Researcher: The target is the proteinase inhibitor I42 chagasin domain-containing protein from Actinomycetes.

Target sequence: MAEVQVTDSGRVTSRVGDTVVVRLPENAATGYVWSVASLGDGLLLEEDSGSPVGSLSGGAPGEHVVRVQAEEPGTWHIDLQLARGWEAGPAEEKRITVEVS

Starting binder: SARNAVIQQYQLIKYLLSYLGHLIRVGDLRRFRRKFRVLRRQLRRARRMILGARSPPGTSAARKARYIRAFMRILRRLIRQARRVLRRALRQ

A model of the two together, with the target as the first chain:
């Protein structure tokens, strides 16, 4: 089992059993939170962690970490959105394409 | 897919809590802080259960589906609780 690190949209290759680790900057005190909008059927969400949701204190920058296990061969996507829960649509979107062999 | 449905519900509860935290901070709604912290802890527990659903090699499709349904039930319960608290906070 290997870990593949990703910090932005793009294409990565992996094998069944590998973990794709997505790291994105996040300051949850602003209300902007990264979320997994969709995940390809050959991928399994292992971890979705970062700053505690809805910090009551201001201003601390952090990192959102998403870990996804490659379960099946194929081409799959991890779709991520940066949004505030009270606003209509995302401020940013990212797509990671995972080629699993 | 059933997995995407679970992910969508998990993202919904994250958004609801983000909104509640925002309202508490900008409106100085101190009476809701404890309820917020309880819901946040419950979400952390639910997240660990989602992550703990990682199946051993060889787990059947039927068993995976049962785990997904169980997680969906937990998430739906949390969403109902969060919506109730949020509605009260919005009336302040």
């Amino acid at each position: 089992m290997a870990e593949v690190q990703v910090t932005d949209s793009g294409r990565v290759t992996s094998r069944v059993g590998d973990t794709v680790v997505v790291r994105l900057p996040e300051n949850a005190a602003t209300g902007y939170v990264w979320s997994v909008a969709s995940l390809g059927d050959g991928l399994l969400l292992e971890e979705d962690s970062g700053s505690p949701v809805g910090s009551l204190s201001g201003g601390a920058p952090g990192e959102h970490v998403v870990r996804v296990q490659a379960e099946e061969p194929g081409t799959w996507h991890i779709d991520l959105q940066l949004a505030r829960g009270w606003e209509a649509g995302p401020a940013e979107e990212k797509r990671i394409t995972v080629e699993v062999s | 897919s059933a997995r995407n449905a679970v992910i969508q519900q998990y993202q919904l509860i994250k958004y609801l809590l983000s909104y509640l935290g925002h309202l508490i901070r900008v409106g100085d709604l101190r009476r809701f802080r404890r309820k917020f912290r309880v819901l946040r802890r419950q979400l952390r527990r639910a997240r660990r259960m989602i992550l703990g659903a990682r199946s051993p090699p060889g787990t059947s499709a039927a068993r995976k589906a049962r785990y997904i349904r169980a997680f969906m039930r937990i998430l739906r319960r949390l969403i109902r609780q969060a919506r109730r608290v949020l509605r009260r906070a919005l009336r302040q």

Modeller: Every structure and binding effect here is computed, not measured.

Researcher: What does F36Y do in the binder's second helix?

Modeller: The starting design, our reference, cannot be placed reliably on the target, so F36 has no assignable contacts. The calculation is indifferent to the replacement. With the added hydroxyl, placement remains uncertain.

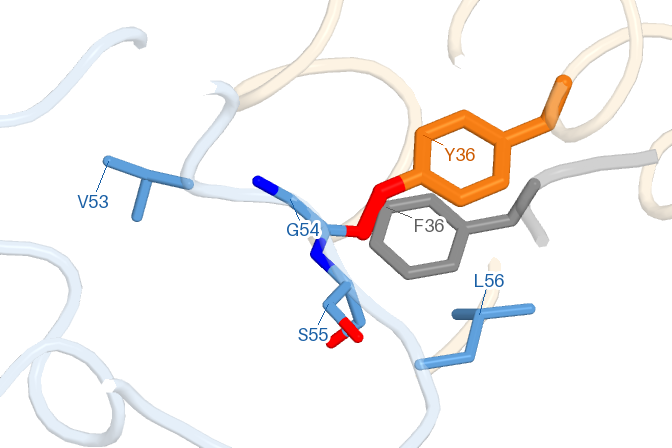
F36Y with target V53, G54, S55 and L56, showing the old side chain in gray, the new in orange and target residues in blue. In every panel, a dashed line is a polar contact in that particular model; the discussion ignores those that don't recur across predictions.

Researcher: And S1R, at the binder's N-terminus?

Modeller: The partners of S1 are equally uncertain. This variant is disfavored, and with no dependable pose, contacts cannot explain why.

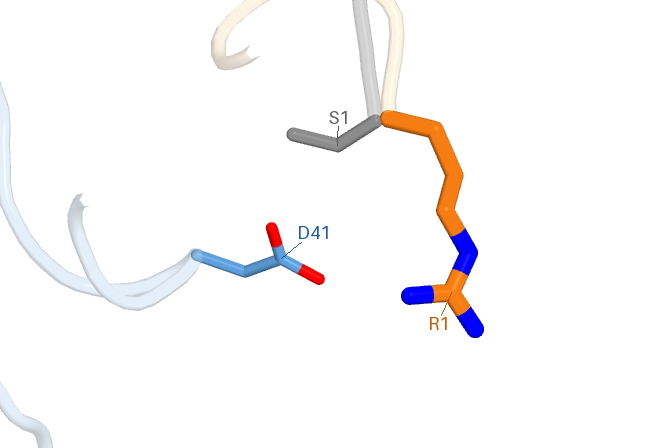
S1R with target D41.

Researcher: What about S55F/F71Q, in a loop and the third helix?

Modeller: Neither original residue has a known partner. The calculation strongly favors the pair, which becomes the reference. The binder now takes a defined pose, though neither new residue touches the target consistently. The benefit may come through the binder's fold, and neither replacement can be credited alone.

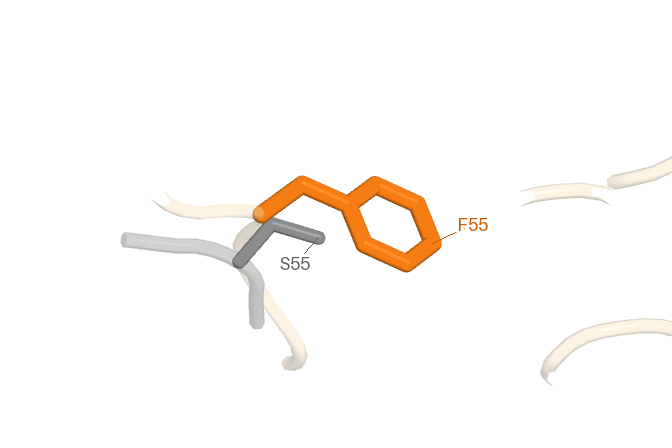
S55F, with the old binder laid onto the new pose and no target residue close enough to draw.

Researcher: How does S1N fare on that background?

Modeller: S1 hydrogen-bonds to target D41. Asparagine is disfavored. It keeps that bond, and binder K14 gains contact with target V53, so the contacts do not account for the decline.

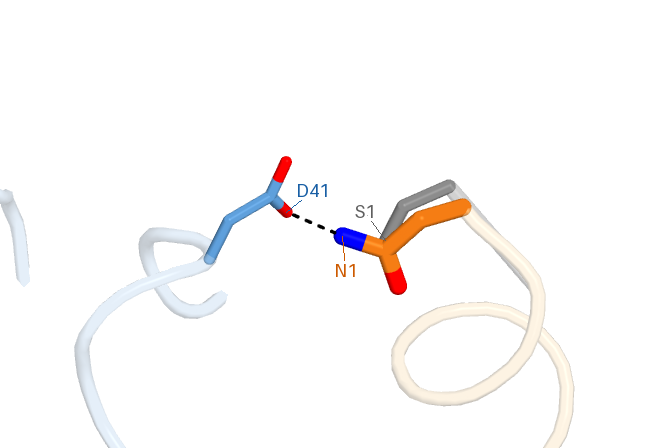
S1N with target D41.

Researcher: What happens with L51R in the second helix?

Modeller: L51 rests against target L45, E46 and E47. The variant is strongly disfavored and loses its reliable placement. Although the nearby glutamates might seem to suit arginine, leucine's nonpolar packing probably matters more.

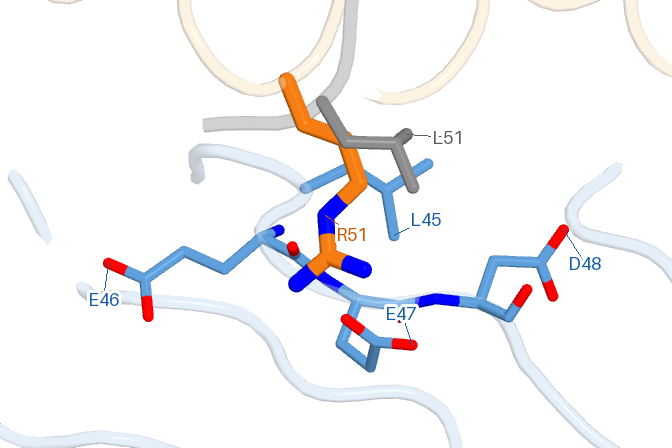
L51R laid onto the earlier design's pose, with target L45, E46, E47 and D48.

Researcher: And Y67F, in the third helix?

Modeller: Y67 has no persistent target contact in this reference. The calculation shows no preference, so tyrosine stays. Phenylalanine finds no partner either, suggesting the hydroxyl matters little here.

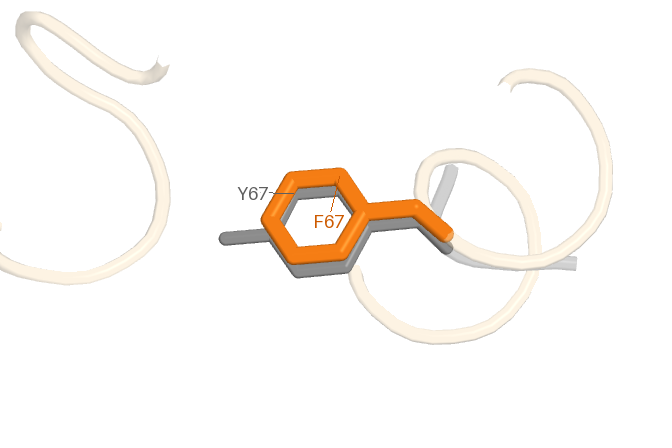
Y67F, with no target residue close enough to draw.

Researcher: What does N4Q/I7L do in the first helix?

Modeller: N4 touches target S38 and L39 and hydrogen-bonds to the L39 backbone, while I7 sits against target V36, L39 and L45. The pair is heavily disfavored, leaving no trustworthy pose. A longer amide or different branching could spoil a close fit, but their effects cannot be separated.

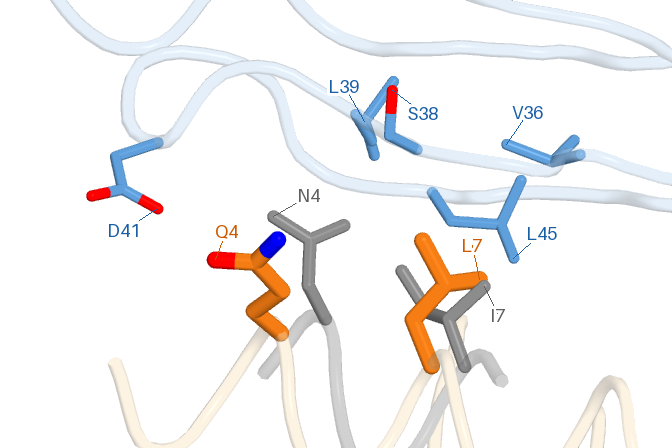
N4Q/I7L with target V36, S38, L39, D41 and L45.

Researcher: And Y19F, farther along that helix?

Modeller: Y19 lies against the target loop at G85 and W86. The calculation strongly disfavors the replacement. Phenylalanine keeps the W86 contact but loses G85, so the hydroxyl may help seat the ring on this loop.

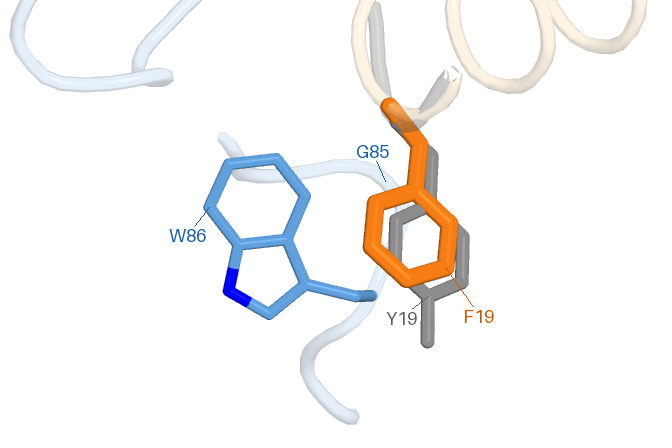
Y19F with target G85 and W86.

Researcher: What about Y15H, one helical turn earlier?

Modeller: Y15 hydrogen-bonds to target S35 and contacts target A83 and G85. Histidine is strongly disfavored, and the binder's placement becomes uncertain. Its smaller, more polar ring may cover this patch poorly.

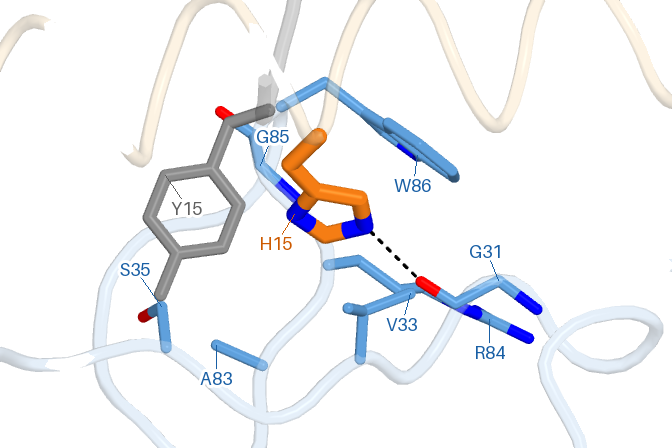
Y15H with target G31, V33, S35, A83, R84, G85 and W86.

Researcher: And Y15L at the same position?

Modeller: It replaces the same tyrosine, which touches target S35, A83 and G85. This variant is favored by the calculation and becomes the reference. Leucine contacts target G85, while binder Q11 takes over bonding to S35. Binder Q8 gains a hydrogen bond to the target A37 backbone, and binder R54 a salt bridge with target E71. Given the histidine result, position 15 seems to need hydrophobic character more than a ring or hydrogen bond.

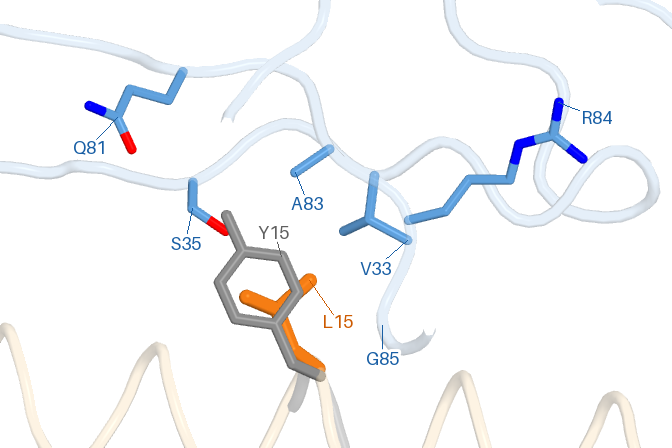
Y15L with target V33, S35, Q81, A83, R84 and G85.

Researcher: How does R33T fare in the second helix?

Modeller: R33 leans on target L56. The variant comes out level and is not kept. Threonine loses that contact, and binder L51 loses target E46, so both contacts appear dispensable.

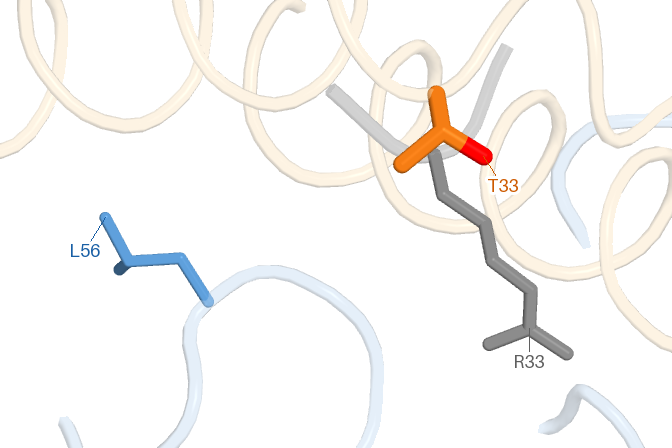
R33T with target L56.

Researcher: What about Y10F, in the first helix?

Modeller: Y10 lies against target D48. The calculation strongly favors this variant, making it the reference. The pose shifts, and F10 only grazes target L45. Binder K14 gains a hydrogen bond to the target W34 backbone. Binder Q11 trades target V36 and D48 for packing against A37 and a bond to Q81, while binder Q8 loses its backbone bond. Removing the hydroxyl probably helps by letting the helix settle differently.

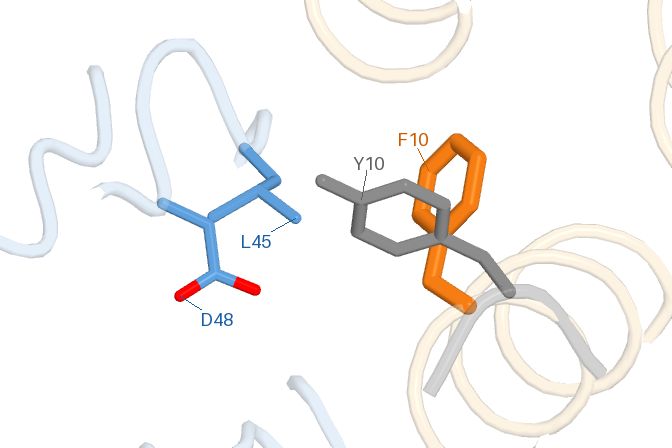
Y10F with target L45 and D48.

Researcher: And its neighbor, Q11L?

Modeller: Q11 hydrogen-bonds to target S35 and Q81 and sits against S35 and A37. The result is a tie, so glutamine stays. Leucine touches target Q81 and binder Q8 regains its backbone bond, while binder S18 and R88 lose packing with target V33 and L56, respectively. Gains and losses plausibly cancel.

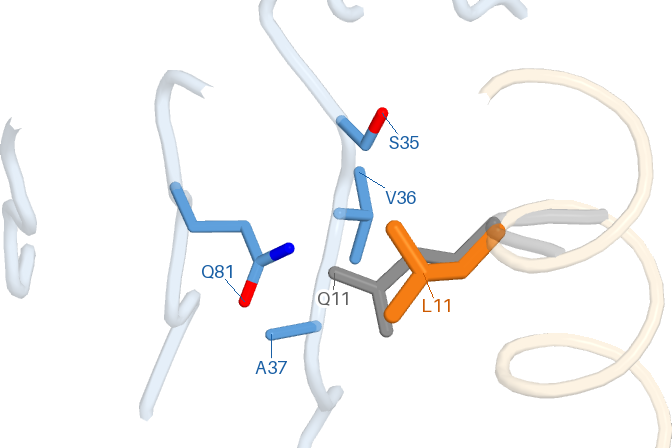
Q11L with target S35, V36, A37 and Q81.

Researcher: What does S1N do on the present reference?

Modeller: S1 still bonds to target D41. This time the calculation is neutral, and serine stays. Asparagine preserves the bond, though binder I7 loses target L45 and binder R66 loses its salt bridge with target E71. In neither background does it offer an advantage.

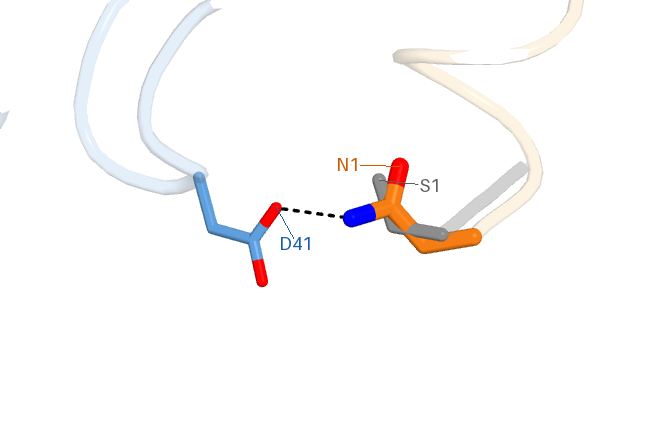
S1N with target D41.

Researcher: And Q71N, in the third helix?

Modeller: Q71 now hydrogen-bonds to the backbone of target L45. The variant is neither favored nor disfavored, and the reference stands. The shorter amide merely brushes target L44. Binder A70 gains contact with L44 as binder Y67 loses it, and binder R3 loses its bond to the target L43 backbone. The Q71 bond therefore seems inessential.

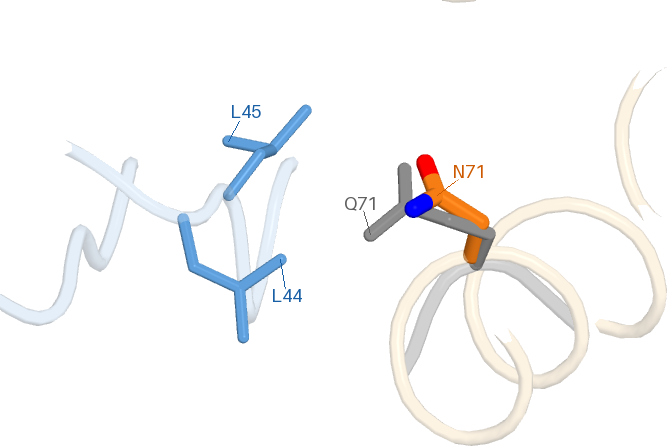
Q71N with target L44 and L45.

Researcher: What about A70L beside it?

Modeller: A70 only skims target L44, L45 and E46. The calculation rates the two alike, so alanine stays. Leucine packs against target L44 and E46, and binder F10 against target L45. Binder R66 swaps its salt bridge with target E71 for a hydrogen bond to Q69, and binder R63 loses packing with target E72. The extra bulk apparently just redistributes contacts.

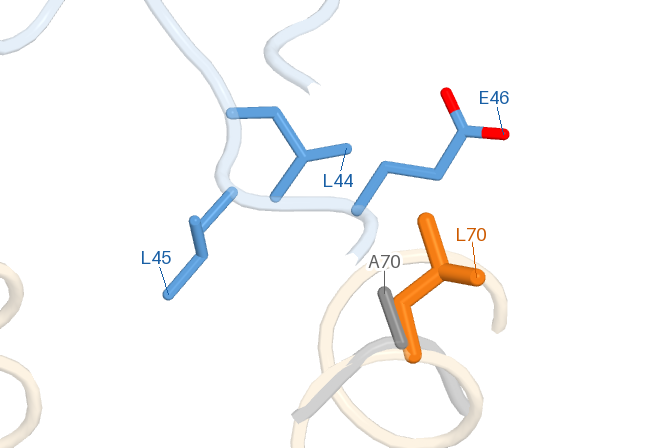
A70L with target L44, L45 and E46.

Researcher: Which design is best overall?

Modeller: The one carrying Y10F/Y15L/S55F/F71Q, which is strongly favored over the start and has a confidently predicted interface.

Its sequence: SARNAVIQQFQLIKLLLSYLGHLIRVGDLRRFRRKFRVLRRQLRRARRMILGARFPPGTSAARKARYIRAQMRILRRLIRQARRVLRRALRQ

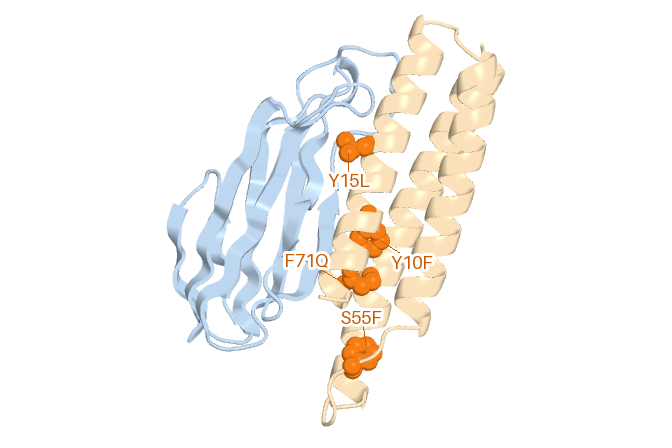
The final complex, with the target pale blue, the binder pale orange and side chains that differ from the start as orange spheres.

Researcher: What does this target want from a binder?

Modeller: The predictions favor a first helix that combines hydrogen bonds to the target backbone with nonpolar packing. Binder R3, N4 and K14 bond to the backbone of target L43, L39 and W34, respectively, and binder S18 to that of G31 and G85. K14 also pairs with target D48. Binder I7 covers target V36, L39 and L45, while binder L15, Y19 and H22 cover the patch formed by target A83, G85 and W86.

The third helix adds packing from Y67 and I74 along target L44 to E46, and salt bridges from R63 and R66 to the target's acidic E71/E72 loop, though most of these contacts are not individually tested.

The calculation prefers phenylalanine to tyrosine at binder position 10, hydrophobic leucine at 15 and 51, and tyrosine with its hydroxyl at 19, along with the pairs N4/I7 and F55/Q71. It tolerates the replacements tried at 11, 33, 67 and 70, and asparagine at 71, without rewarding them. It favors keeping serine at 1 and avoiding histidine at 15, phenylalanine at 19, arginine at 51 and the combined N4Q/I7L.